Q: The target is the Gnk2-homologous domain of Arabidopsis thaliana cysteine-rich receptor-like protein kinase 38: PSPVAIDTFAKNMTLFRQEWEAMVDRTLEAVTIDNSTTVLKYYGALKSEFSEFPNVYMMMQCTPDINSGACKRCLQASVTYFRDQNWGRQGGGICRPSCVFRWEFYPF

The starting minibinder is: MRKRRLIRELEAELRRLAKKLREGEFTDEDRLALRAVEWQLKRILKRYGFSREEAEALIAAFKKYWKEMGLDD

A: All structures here are predicted, and every verdict on binding is computed from their interfaces rather than measured.

Q: What does Ala36→Leu do to the binder?

A: Ala36, on helix 2, rests against the target's Tyr43, and its backbone hydrogen-bonds to the target's Gln61. Leucine is predicted to weaken binding greatly. The variant has no reliable placement on the target, perhaps because the helix sits too close there to admit a larger side chain.

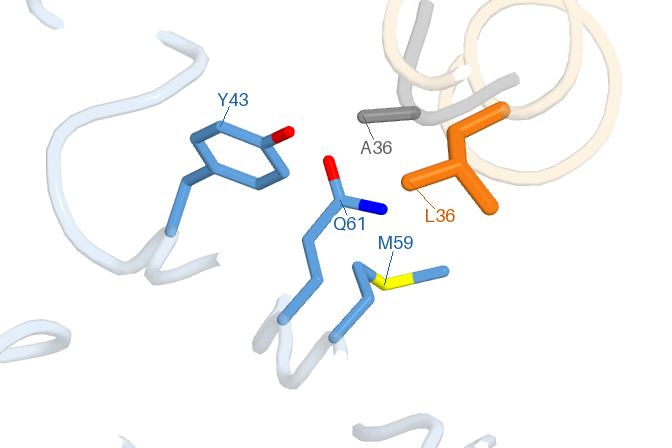
Ala36→Leu is laid onto the earlier pose, with the old side chain gray, the new one orange, and target residues Tyr43, Met59 and Gln61 blue. The close-ups each come from a single predicted structure, whose polar contacts are dashed; the text follows the consensus of the predictions, so the two can differ.

Q: What about Arg31→Tyr?

A: Arg31, on helix 2, lies against the target's loop residues Pro107 and Phe108 and hydrogen-bonds to the proline's backbone. The variant scores far below the starting design, and its pose is uncertain. A rigid ring probably cannot reproduce arginine's flexible reach.

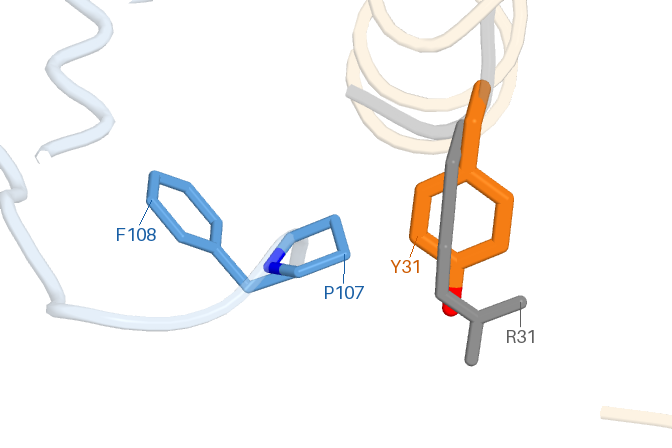
Arg31→Tyr is shown with target residues Pro107 and Phe108.

Q: How does Gln40→Ala fare?

A: Gln40, on helix 2, touches the target's Leu40 and Gln61, and hydrogen-bonds to Gln61 and the backbone of Val39 and Cys62. Predicted affinity is lower. Alanine only grazes the target, and the salt bridge from binder Asp28 to target Lys47 also disappears. Losing the amide's hydrogen bonds likely loosens the fit.

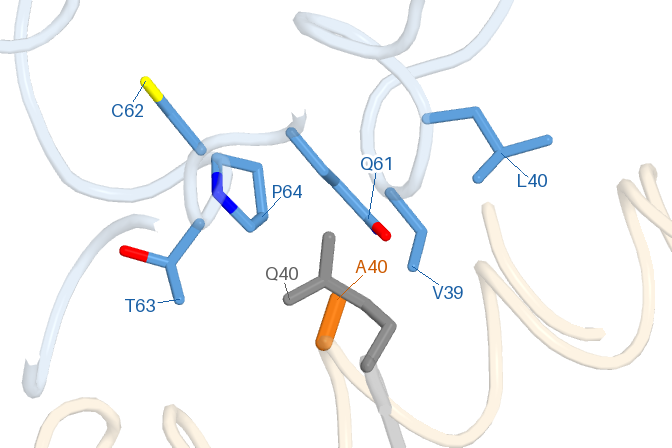
Gln40→Ala is shown with target residues Val39, Leu40, Gln61 and Cys62.

Q: And Gln40→Tyr, replacing that same hydrogen-bonding amide?

A: It ranks far worse than the start, with no dependable pose. Tyrosine can hydrogen-bond too, but its hydroxyl sits beyond a bulky ring, probably in the wrong place for these partners.

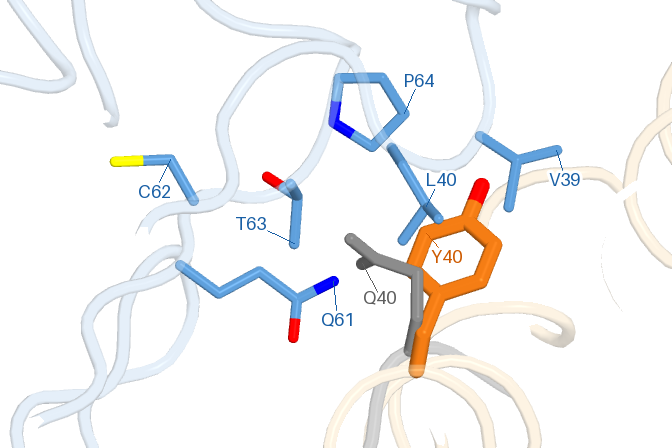
Gln40→Tyr appears beside target residues Val39, Leu40, Gln61 and Cys62.

Q: What happens with Ala36→Gly + Tyr48→Phe?

A: Ala36 sits on target Tyr43, while Tyr48, in a binder loop, touches target Asp65 and hydrogen-bonds to its backbone. The pair is predicted to be deleterious. Gly36 hardly reaches the target, and Phe48 meets target Pro64 and Asp65 without the hydrogen bond. The missing methyl, the missing hydroxyl or glycine's tendency to loosen helices could each contribute.

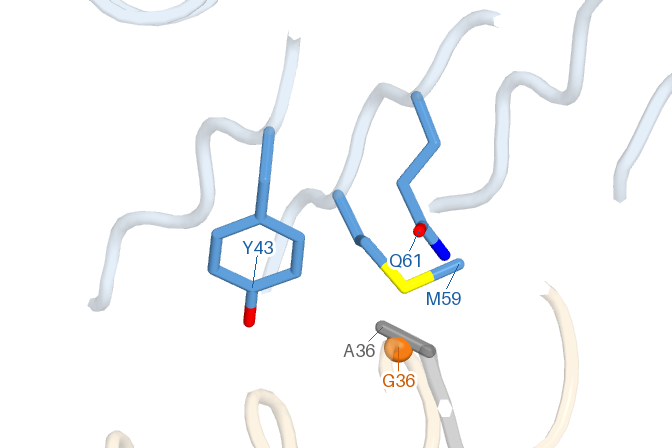
Ala36→Gly is shown with target residues Tyr43, Met59 and Gln61.

Q: How about Gln40→Ile, where glutamine bonds to the target's backbone?

A: Predicted affinity is far lower than at the start. Isoleucine merely brushes the target's Val39 and the stretch from Gln61 to Pro64. Its branched, nonpolar side chain offers no hydrogen bonds and may be harder to accommodate than alanine.

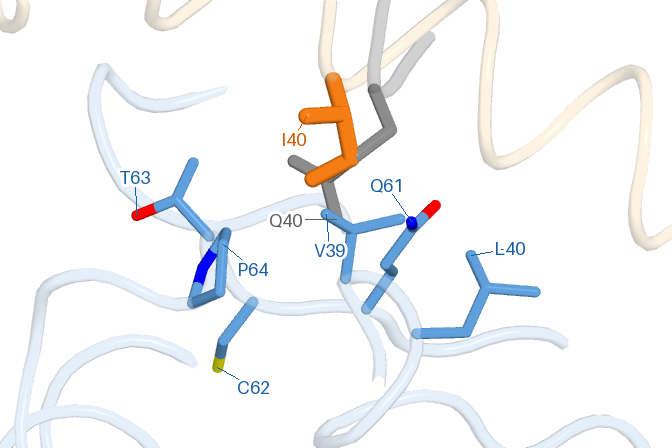
Gln40→Ile appears with target residues Val39 and Gln61 through Pro64.

Q: What does Leu21→Tyr do?

A: Leu21, on helix 1, has no consistent contact with the target. The mutation is predicted to strengthen binding, and this variant becomes the running best. Tyrosine makes no lasting contact either, so the contacts do not explain the gain.

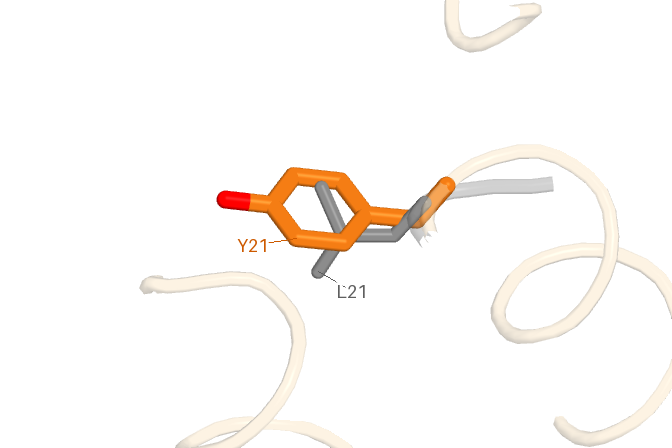
Leu21→Tyr is shown with no target residue near enough to draw.

Q: With Tyr21 kept, what about Arg31→Phe + Arg47→Val?

A: Arg31 engages the target's Pro107 and Phe108. Arg47, on helix 2, forms a salt bridge with target Asp65 and hydrogen-bonds to target Ser98 and the backbone of Pro97. The variant scores far below the running best and cannot be placed reliably. Removing both arginines' polar interactions is a plausible cause, though their shares cannot be separated.

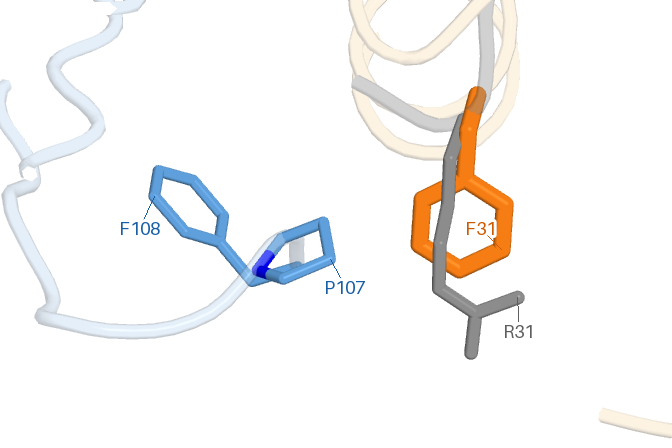
Arg31→Phe is shown with target residues Pro107 and Phe108.

Q: How does Leu6→Tyr compare?

A: In the running best, Leu6 on helix 1 leans on target Val39. Tyrosine ranks worse. It touches target Pro64 instead, while the binder's Glu9 loses its hydrogen bond to target Val39 and its Glu13 leaves target Leu40. The larger ring may shift helix 1 in this sequence context.

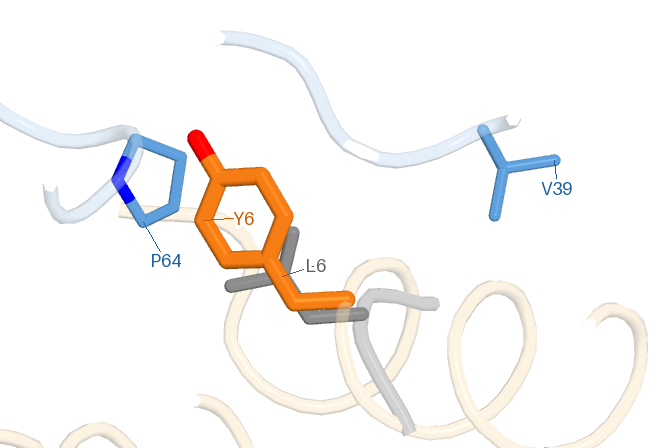
Leu6→Tyr appears beside target residues Val39 and Pro64.

Q: And Glu29→Trp?

A: Glu29, on helix 2, only skims the target's Tyr43 and Lys47. Tryptophan is predicted to be strongly deleterious, leaving no trustworthy pose. Such light contacts explain little, although the indole may not fit, or a negative charge near the lysine may matter.

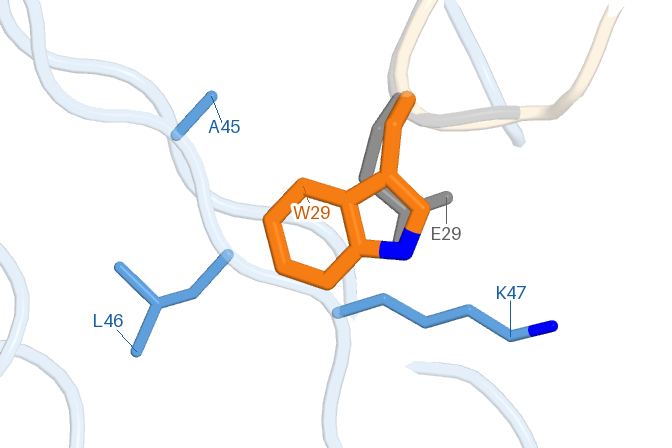
Glu29→Trp is shown with target residues Ala45, Leu46 and Lys47.

Q: What comes of Leu32→Phe?

A: Leu32, on helix 2, nestles among the target's Ala45, Tyr57, Pro107 and Phe108. Predicted affinity is much lower, and the binder's position becomes uncertain. Both residues are hydrophobic, so the difficulty is probably fitting a broad, flat ring where leucine sits.

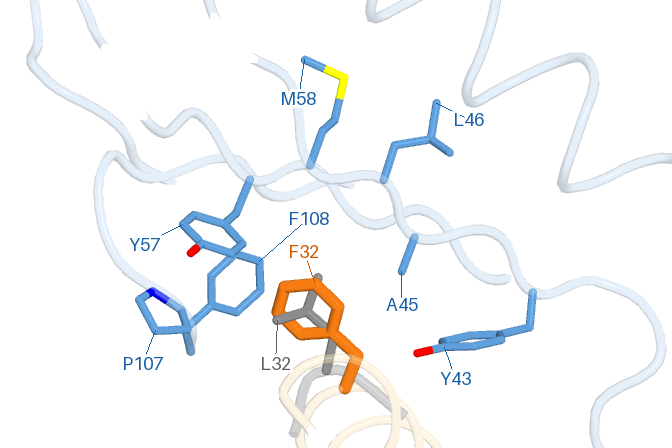
Leu32→Phe appears among target residues Ala45, Tyr57, Pro107 and Phe108.

Q: What about Ala36→Asp, at the contact with target Tyr43?

A: It ranks far worse than the running best, and no clear pose emerges. Like leucine, aspartate may be too large here, and burying its charge would add a further cost.

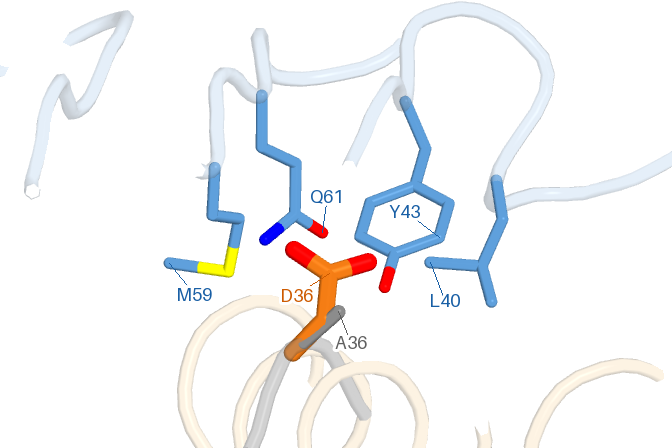
Ala36→Asp is laid onto the earlier pose beside target residues Leu40, Tyr43, Met59 and Gln61.

Q: How does Ala33→Arg fare?

A: Ala33, on helix 2, hydrogen-bonds through its backbone to target Tyr43. The variant scores above the running best and takes its place. Arginine keeps that bond and also lies against the tyrosine, which suggests that its long side chain supplies useful packing. Elsewhere, binder Leu6 gains contact with target Pro64, while binder Trp39 loses contact with target Cys62.

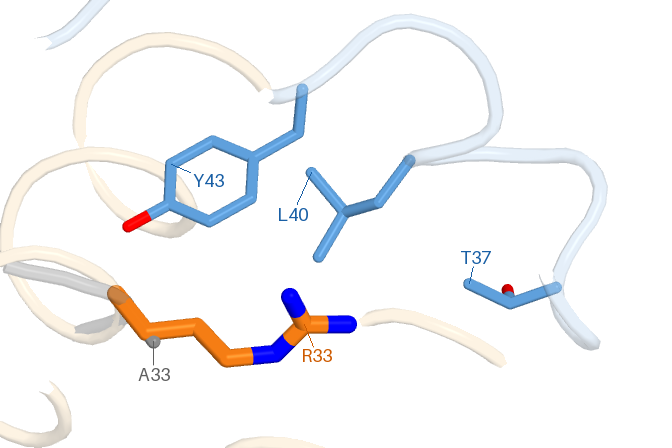
Ala33→Arg is shown with target residues Thr37, Leu40 and Tyr43.

Q: From there, what does Arg33→Leu + Gln40→Trp do?

A: Arg33 rests on target Tyr43, and Gln40 hydrogen-bonds to the target's Val39, Gln61 and Cys62. The combination is predicted to weaken binding sharply. Leu33 preserves both interactions with Tyr43, whereas Trp40 touches target Leu40 and Pro64 without any hydrogen bonds. Earlier variants make the loss of Gln40 the likelier cause, but this one does not isolate it.

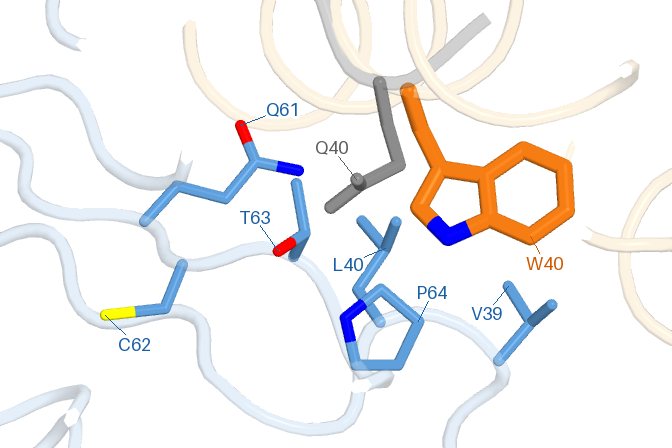
Gln40→Trp appears with target residues Val39, Leu40, Gln61, Cys62 and Pro64.

Q: What happens with Leu6→Tyr + Asp72→Pro?

A: Leu6 now touches the target's Val39 and Pro64, while Asp72, in a binder loop, has no regular target contact. The pair is predicted to be beneficial, and both mutations join the running best. Tyr6 spans target Thr38, Val39 and Pro64, and binder Ile44 gains contact with the latter two. Pro72 has no regular contact either. Tyr6 ranks worse as a single mutation before Arg33 is present, so its effect may depend on context, or Pro72 may help indirectly. Neither can take the credit alone.

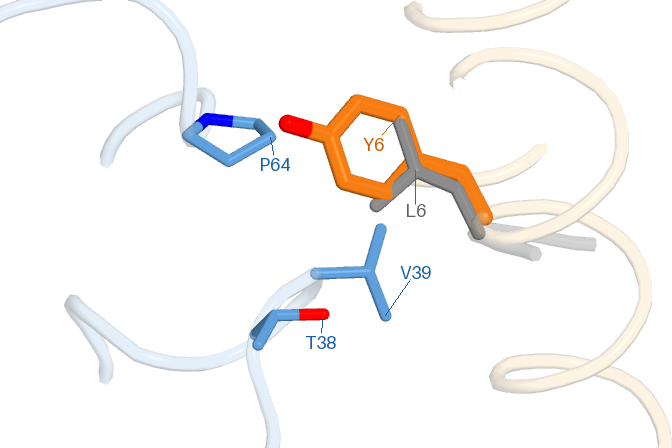
Leu6→Tyr is shown with target residues Thr38, Val39 and Pro64.

Q: And Arg33→Trp + Trp39→Asn?

A: Arg33 lies on target Tyr43, and Trp39, on helix 2, covers the target's Gln61, Thr63, Cys95, Cys99 and Val100. Predicted affinity is far lower than for the running best. Trp33 keeps the Tyr43 interactions and adds target Val39 and Leu40, but Asn39 offers only a hydrogen bond to target Gln61. Losing the broad indole surface at position 39 probably matters, although Trp33 may contribute too.

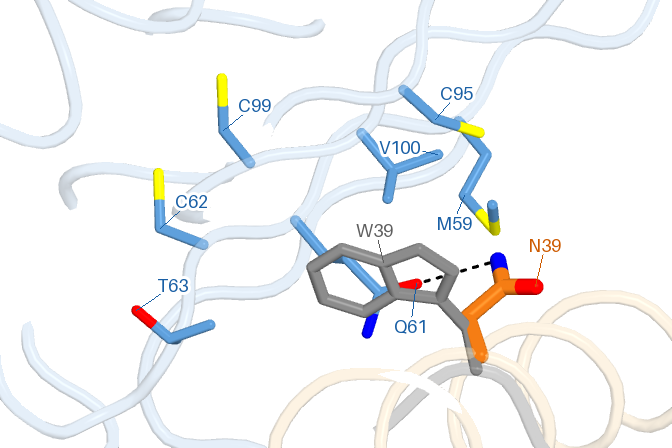
Trp39→Asn appears with target residues Gln61, Thr63, Cys95, Cys99 and Val100.

Q: Which design ranks best overall?

A: The one carrying Leu6→Tyr + Leu21→Tyr + Ala33→Arg + Asp72→Pro ranks far better than the start, and its interface is predicted with confidence. Its sequence is: MRKRRYIRELEAELRRLAKKYREGEFTDEDRLRLRAVEWQLKRILKRYGFSREEAEALIAAFKKYWKEMGLPD

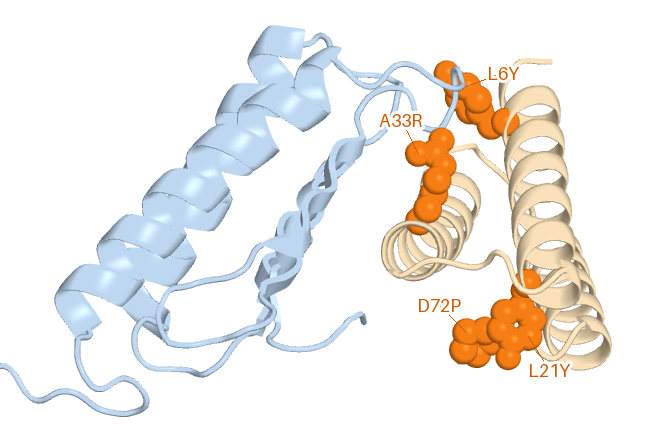
The final complex shows the target in pale blue, the binder in pale orange and the side chains changed from the start as orange spheres.

Q: What does this target want from a binder?

A: The predictions favor a closely fitted helix 2. On the binder, that means leucine at 32 for the hydrophobic patch around target Tyr57 and Phe108, a small alanine at 36 against target Tyr43, a broad tryptophan at 39 over target Cys95, Cys99 and Val100, and glutamine at 40 to hydrogen-bond to the target's backbone.

Around that core, they favor arginines at 31 and 33, lying along target Pro107 and Tyr43 respectively. The best design also keeps salt bridges from Asp28 to target Lys47 and from Arg47 to target Asp65. Its Tyr6, Glu9, Leu10 and Ile44 gather around target Val39, though Tyr6 is favored only in the company of Arg33 and Pro72. Tyr21 is predicted to help for reasons the contacts do not reveal.

The predictions argue against aromatic replacements at binder positions 29, 31 and 32, larger or charged residues at 36, and giving up the amide at 40. With less certainty, since the evidence comes from paired mutations, they also argue against shrinking Trp39 or removing Arg47.